The target is a rhodanese domain-containing protein from Rhodobacterales. The binding site combines a loop with a neighbouring helical surface, offering both hydrophobic and charged side chains.

Target sequence: MRYFLTLLLSIFLNLNVAHAQDIEIEVAQLKNLLGKNAVVIDIRREEEWKQTGVIFGSLLSTFFNKDGTANIDVFLSDLRESVSAEQKILLICRTGRRTKVATKFMRSNTEFKEVFSVIGGITEWKKQGFTTVSYP

Starting binder, an 84-residue miniprotein: MNKTRSVKREVNGFVLEYTVETDDDGEEFSYLVIEKDGEVQMFDADVEDVMDAVAKTLLNQNGDVSEETVKEIIKALKEMMKLL

In silico complex, binder last:
């Protein structure tokens, strides 16, 4: 009887910790990677860069327009000019929603293998007290 | 706790995919992918009136896509979005 309950609890706990492919990183991890062989790409629109500033050293390339269209060709062209396929690429947007989509797209459809979405985006970056610089 | 659900259709040589992502807080994000002959178009399906952007994009492909075909694609996408 006790072994049966213990086994069920262990199975239940293991199922609750189901391993998912993690395409996300925390803002603290982003902070630790700045200035190393990682590239931060801010995929927001220009008006958003003006509104909040950007993380220093970020590449700026809009993925989704306001009308919902994606700038795939321009976005990949921008990346291929500045980023090699081996680099760790950290995508940031306002809250992390757009970057989840962009990360999955890039991992599935491009040569870029180490692409991650920053959880909570610029909003979380600023909430934790990290700085941005003015754009332009 | 991120969950991905998608549905896929083919219409007149276009491969259509609608995907809904659910995050840890239970919030949903959705997007459309339209592919033909290796060319990929992607749309944020959470944008109001995104179907207008889809229609404009397809019609701007220089007459390779008729208005009738665009209407069929839009109809299929709307049906797919109801499935998820």
């Amino acid at each position: 009887m006790r072994y049966f309950l213990t086994l069920l609890l262990s199975i239940f706990l293991n199922l609750n910790v189901a391993h998912a492919q993690d395409i996300e990183i925390e803002v603290a991890q982003l902070k630790n990677l700045l200035g190393k062989n990682a590239v931060v790409i801010d995929i927001r629109r220009e008006e958003e860069w003006k509104q909040t500033g950007v993380i220093f050293g970020s590449l700026l390339s809009t993925f989704f327009n306001k009308d919902g269209t994606a700038n795939i060709d321009v976005f990949l062209s921008d990346l291929r000019e500045s980023v090699s396929a081996e680099q760790k690429i950290l995508l940031i947007c306002r809250t992390g929603r757009r970057t989840k989509v962009a990360t999955k797209f890039m991992r599935s459809n491009t040569e870029f293998k180490e692409v991650f979405s920053v959880i909570g985006g610029i909003t979380e970056w600023k909430k934790q007290g990290f700085t941005t610089v003015s754009y332009p | 706790m991120n969950k991905t659900r998608s549905v896929k259709r083919e219409v007149n040589g276009f491969v259509l995919e609608y995907t809904v992502e659910t995050d840890d807080d239970g919030e949903e994000f959705s997007y459309l992918v339209i592919e033909k002959d290796g060319e990929v178009q992607m749309f944020d399906a959470d944008v109001e009136d995104v179907m207008d952007a889809v229609a404009k994009t397809l019609l701007n492909q220089n007459g390779d896509v008729s208005e009738e075909t665009v209407k069929e694609i839009i109809k299929a996408l709307k049906e797919m979005m109801k499935l998820l």

The binder's fourth strand pairs with the backbone of Gly68 and Ala70 in the target's loop, while its second and third strands face the target helix bearing Arg97, Lys100, Val101 and Lys104. Every structure and binding effect here is computed, not measured. Each round changes the parent sequence, the best design so far.

## Round 1: D23V and F43N

If we swap in D23V and F43N, does the binder hold the target any differently? Prediction: yes, it loses much of its hold.

In the parent, Phe43 rests on the target's Thr69, and Asp23 grazes its Lys100. The variant cannot be placed reliably, so its contacts are unknown. Losing either the ring or the charge could be responsible.

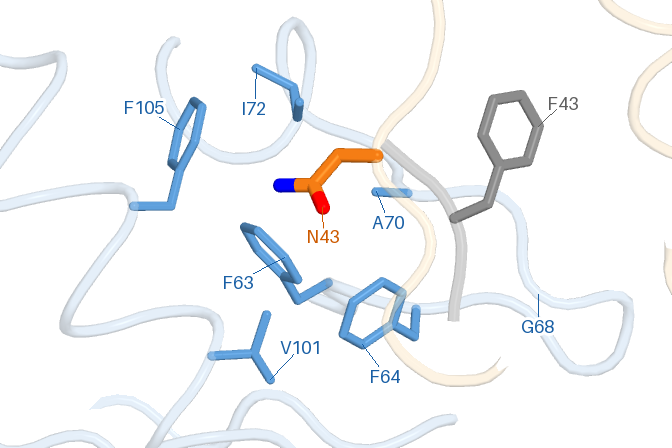
F43N, with the variant overlaid on the parent's pose, shows the old side chain in gray, the new in orange and target residues including Phe64, Gly68 and Ala70 in blue. Each close-up shows one of several predicted models, with close polar atoms joined by dashes; a bond that most other predictions lack is treated as absent in the text.

## Round 2: F29Y and V47A

Do F29Y and V47A undermine what the parent sequence does well? Prediction: yes, they weaken binding.

Tyr29 keeps phenylalanine's contacts with the target's Arg97 and Lys100 and adds Val101. Val47 lies against the target's Asp67 and Gly68, which the shorter alanine only brushes. That looser fit may contribute, but neither change is tested alone.

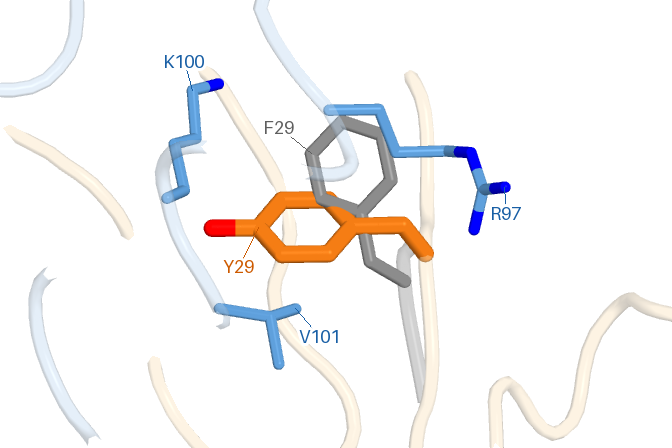
F29Y is shown with the target's Arg97, Lys100 and Val101.

## Round 3: E21D and D23E

How does the E21D, D23E variant stack up against the parent sequence? Prediction: roughly level.

Asp21, though shorter, preserves the salt bridge to the target's Lys104, and the longer Glu23 forms one with its Lys100. The binder's Met42 meanwhile stops packing against the target's Ala70. The added charge pair brings no evident net gain.

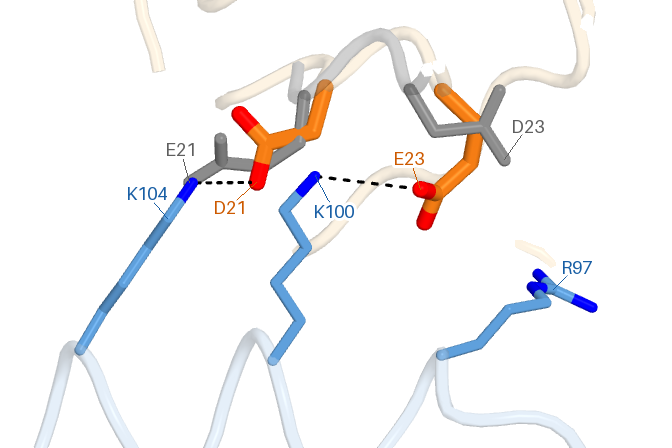
E21D and D23E are shown with the target's Arg97, Lys100 and Lys104.

## Round 4: D23E and F43Y

Does the binder bind better with D23E and F43Y? Prediction: no, about the same.

Glu23 again pairs with the target's Lys100 and also leans on its Arg97. Tyr43 covers the target's Thr69 as phenylalanine does, suggesting that either ring serves. The binder's Met42 trades the target's Phe64 and Ala70 for Ile72.

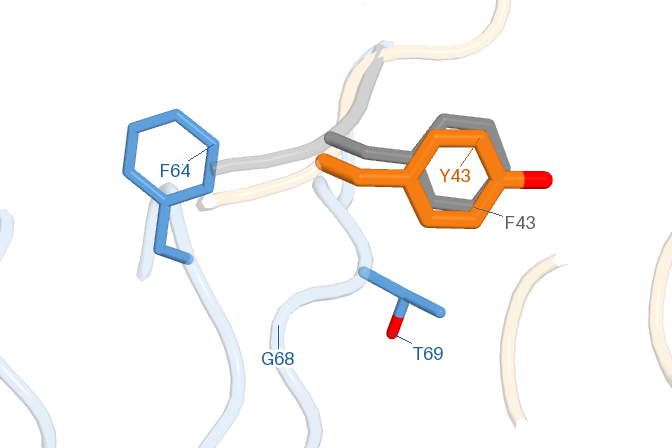
F43Y is shown with the target's Phe64, Gly68 and Thr69.

## Round 5: E27P and V47T

Do E27P and V47T make a better, worse or equivalent binder? Prediction: a worse binder.

Proline gives up Glu27's salt bridge to the target's Arg97, and its lack of a backbone NH suits strands poorly. Threonine, shaped like valine, stays against the target's Asp67 and Gly68. Position 27 is therefore the likelier cause.

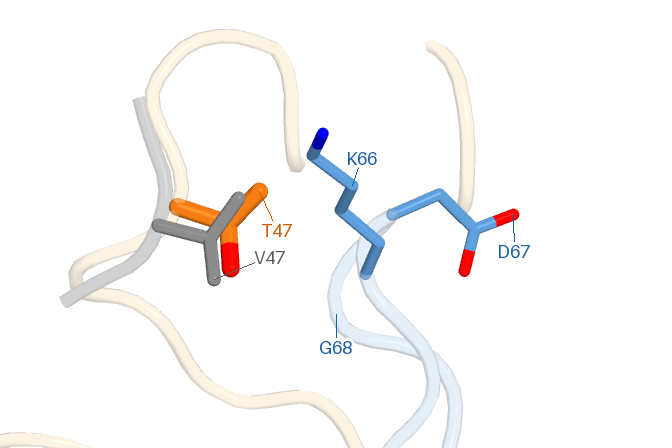
V47T is shown with the target's Lys66, Asp67 and Gly68.

## Round 6: N2K and M42Y

With N2K and M42Y swapped in, does the binder's grip change? Prediction: not really.

Met42 nestles among the target's Phe63, Phe64, Ala70, Val101 and Phe105. Tyrosine keeps the last two, adds Ile72 and retains the backbone hydrogen bond to Ala70, so this hydrophobic patch stays partly covered. Asn2 only skims the target's Lys100, whereas Lys2 forms a salt bridge with its Glu24.

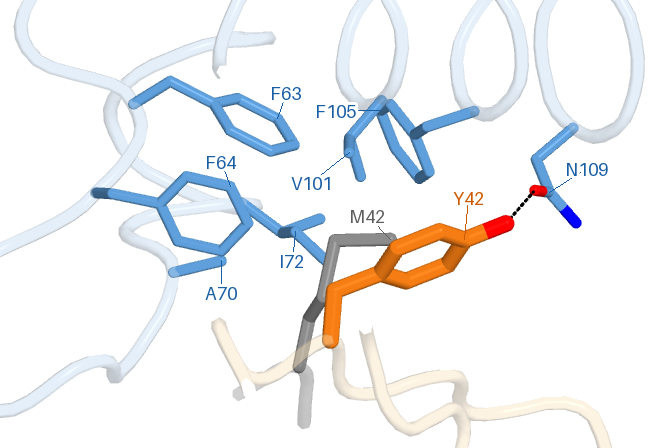
M42Y is shown with target residues including Phe64, Ile72, Val101 and Phe105.

## Round 7: E28T and M42Q

Do E28T and M42Q undercut the parent sequence? Prediction: yes, severely.

Gln42 keeps the backbone bond to the target's Ala70 but packs only against its Phe105, which the binder's Val40 now also meets. Thr28 loses merely a glancing contact with the target's Arg97. The likelier problem is a polar amide replacing methionine in hydrophobic surroundings.

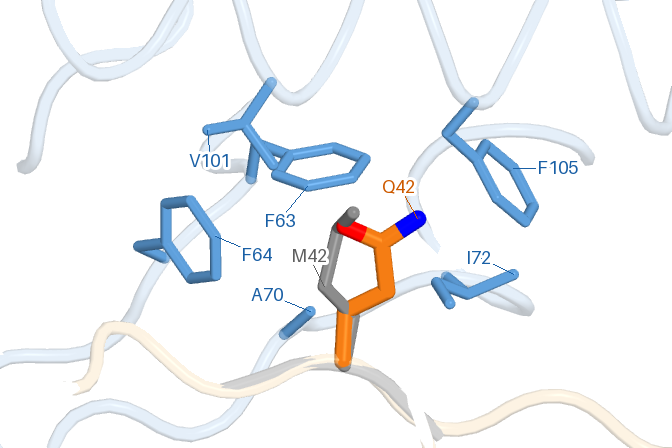
M42Q, with the old binder overlaid on the new pose, is shown with target residues including Phe64, Ala70 and Phe105.

## Round 8: V40I and D46N

Where does the V40I, D46N variant stand against the parent sequence? Prediction: ahead of it.

Val40 hardly reaches the target's Ile72 and Phe105, while isoleucine, one carbon larger, settles against Phe105. Asn46 drops aspartate's faint contact with the target's Arg97. The binder shifts, and its Met42 exchanges the target's Phe64 and Ala70 for Ile72. Added hydrophobic packing plausibly helps, although the changes cannot be separated. Both are carried forward.

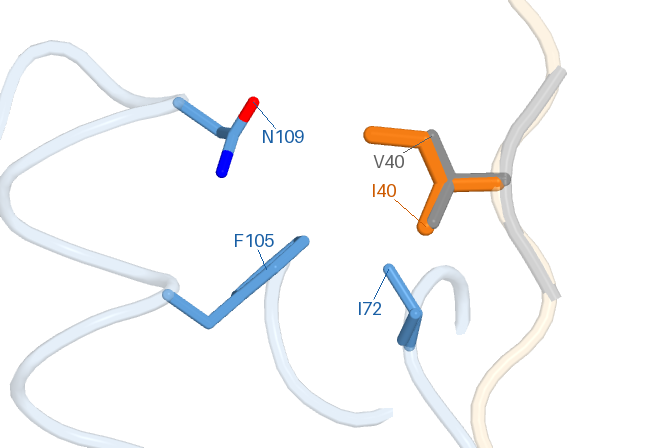
V40I, with the old binder overlaid on the new pose, is shown with the target's Ile72, Phe105 and Asn109.

## Round 9: V47N and A53T

Is binding better with V47N and A53T? Prediction: no, much worse.

Asn47 replaces valine's packing on the target's Asp67 and Gly68 with a hydrogen bond to the Asp67 backbone. Thr53 only grazes Asp67, which alanine fits against. The binder shifts, gaining some contacts elsewhere and losing others. Larger polar groups may fit poorly against this loop.

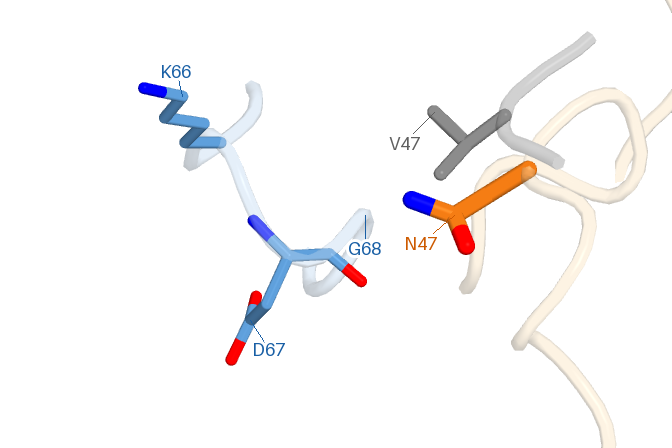
V47N is shown with the target's Lys66, Asp67 and Gly68.

## Round 10: E10D and V15E

Is the E10D, V15E variant better, worse or equivalent? Prediction: equivalent.

Neither position makes lasting contact with the target before or after, which fits the outcome even though the binder moves.

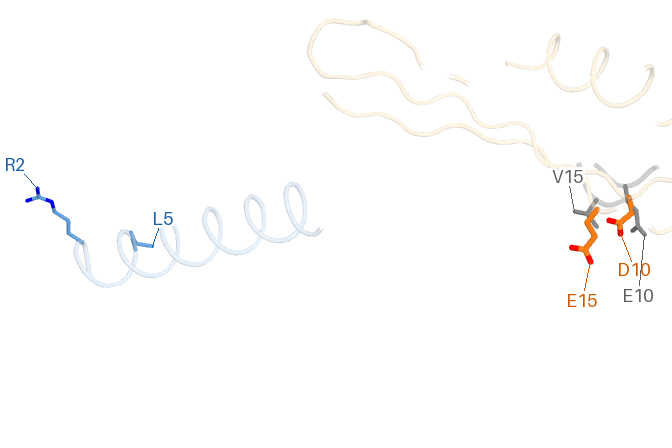
E10D and V15E are shown with the target's Arg2 and Leu5.

## Round 11: M42I and D44M

If we bring in M42I and D44M, does the binder hold on any differently? Prediction: yes, it holds on better.

Ile42 keeps the target's Ile72 and Phe105 and contacts Phe64 in place of Phe63. Asp44 lies against the target's Phe64 and Gly68, whereas Met44 spans Phe64, Arg98 and Val101. Both backbone hydrogen bonds survive. As the binder shifts, its Phe29 leaves the target's Arg98 and Val101.

Replacing a charge beside an aromatic ring with a flexible hydrophobic chain probably helps, though the gain belongs to the pair. Both changes join the parent sequence.

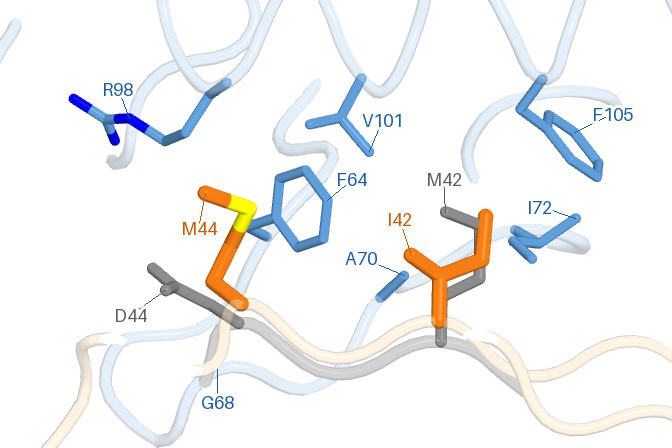
M42I and D44M are shown with target residues including Phe64, Ile72, Arg98, Val101 and Phe105.

## Round 12: K8I and V47A

Do K8I and V47A erode the parent sequence's binding? Prediction: no, the variant keeps pace.

Position 8 has no stable target contact with either residue. In a shifted pose, Ala47 loses the target's Gly68 but still packs against its Asp67. Alanine thus seems acceptable here, despite its presence in round 2.

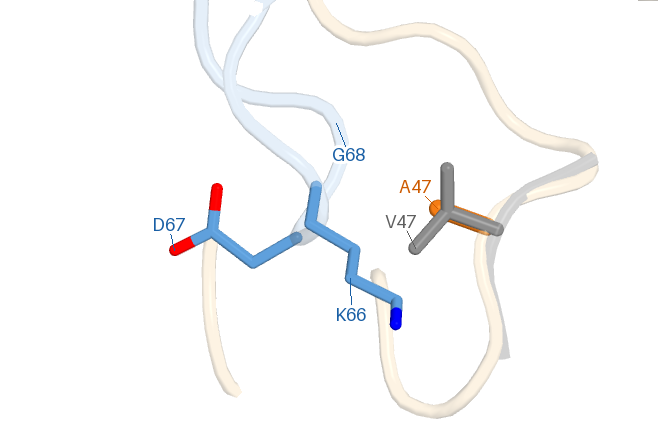
V47A, with the old binder overlaid on the new pose, is shown with the target's Lys66, Asp67 and Gly68.

## Round 13: V15T and F29Y

How does the V15T, F29Y variant compare with the parent sequence? Prediction: roughly level.

Position 15 remains off the interface. Tyr29 lies against the target's Arg97 just as phenylalanine does, so the hydroxyl appears to add little.

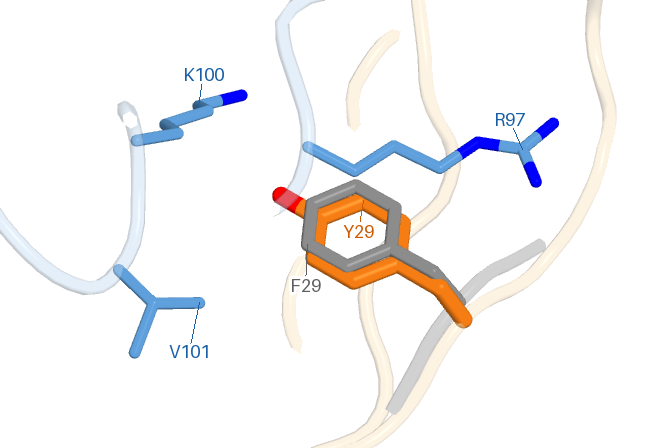
F29Y is shown with the target's Arg97, Lys100 and Val101.

## Round 14: T4D and I42D

Does the binder bind better with T4D and I42D? Prediction: no, far worse.

Asp42 loses all of isoleucine's contacts, including the backbone bond to the target's Ala70, and the binder takes a different pose. Position 4, previously uninvolved, gains a salt bridge to the target's Arg94 and a hydrogen bond to its Thr95. Burying a carboxylate is costly, which probably drives position 42 off the hydrophobic patch.

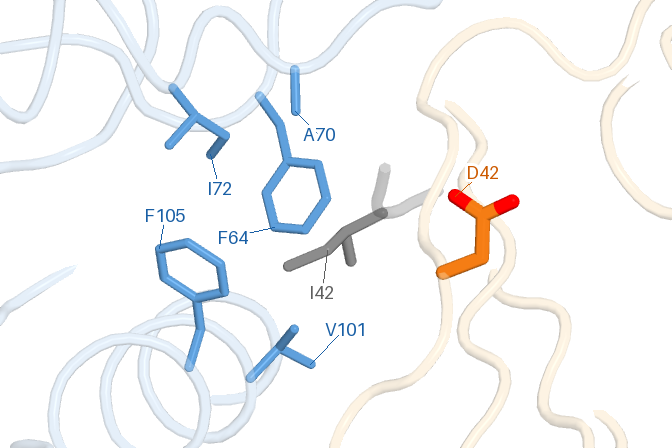
I42D is shown with the target's Phe64, Ala70, Ile72, Val101 and Phe105.

## Round 15: E27D and I42Y

Do E27D and I42Y give a better, worse or equivalent binder? Prediction: a much worse binder.

The shorter Asp27 loses the salt bridge to the target's Arg97. Tyr42 keeps isoleucine's contacts and adds the target's Val101, but the binder shifts and its Ile40 leaves the target's Phe105. Tyrosine is tolerated in round 6, so the cause may be the lost bridge, crowding between Ile40 and Met44, or both.

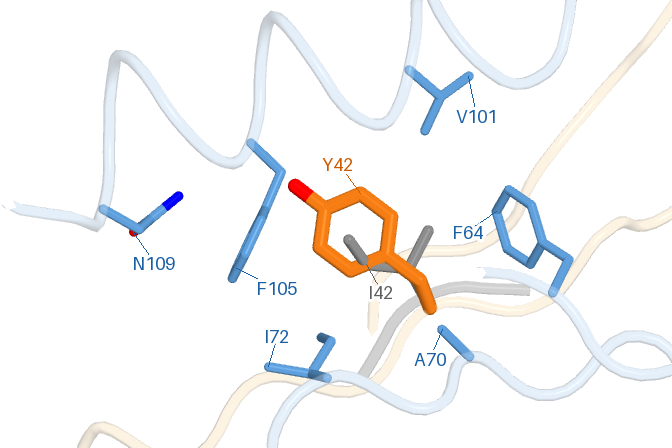
I42Y is shown with target residues including Phe64, Ile72, Val101 and Phe105.

## Round 16: F29Y and D49G

If we swap in F29Y and D49G, does the hold change? Prediction: not really.

Tyr29 again preserves the packing against the target's Arg97. Loop position 49 makes no sustained target contact as either aspartate or glycine.

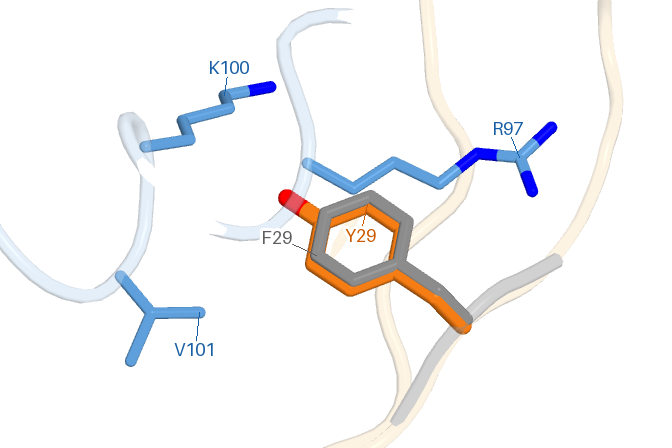
F29Y is shown with the target's Arg97, Lys100 and Val101.

## What the target wants

The best design comes from round 11 and carries V40I, M42I, D44M and D46N. It is predicted to bind far better than the start, with a confidently modelled interface.

Final sequence: MNKTRSVKREVNGFVLEYTVETDDDGEEFSYLVIEKDGEIQIFMANVEDVMDAVAKTLLNQNGDVSEETVKEIIKALKEMMKLL

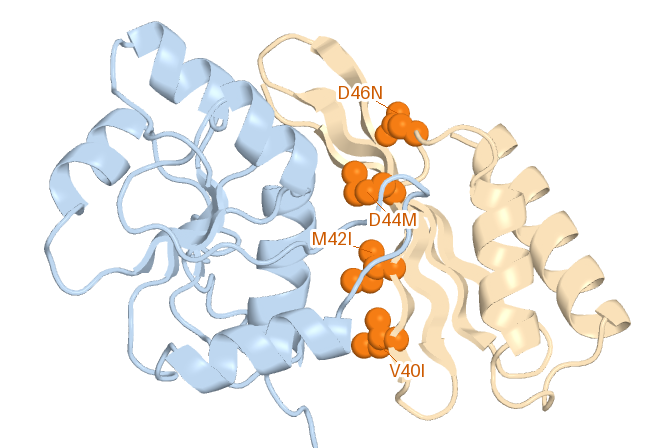
The final complex shows the target in pale blue, the binder in pale orange and the side chains that differ from the start as orange spheres.

The predictions favor a hydrophobic row on the binder's fourth strand. Ile40 meets the target's Phe105, Ile42 its Phe64, Ile72 and Phe105, and Met44 its Phe64, Arg98 and Val101. Backbone hydrogen bonds from positions 42 and 44 to the target's Ala70 and Gly68 align that strand.

Around this core, they favor rings at binder positions 29, 31 and 43, against the target's Arg97, Val101 and Thr69 respectively, and compact side chains at 47 and 53 beside its Asp67. Acidic residues suit the basic helix: the binder's Glu21 pairs with the target's Lys100 and Lys104, and its Asp23 and Glu27 with Arg97.

Although changes are always tested in pairs, the predictions argue against glutamine or aspartate at binder position 42, tyrosine there in the final design, shortening or removing Glu27's acidic side chain, and larger polar residues at 47 and 53. A new salt bridge or hydrogen bond is not expected to make up for lost hydrophobic packing.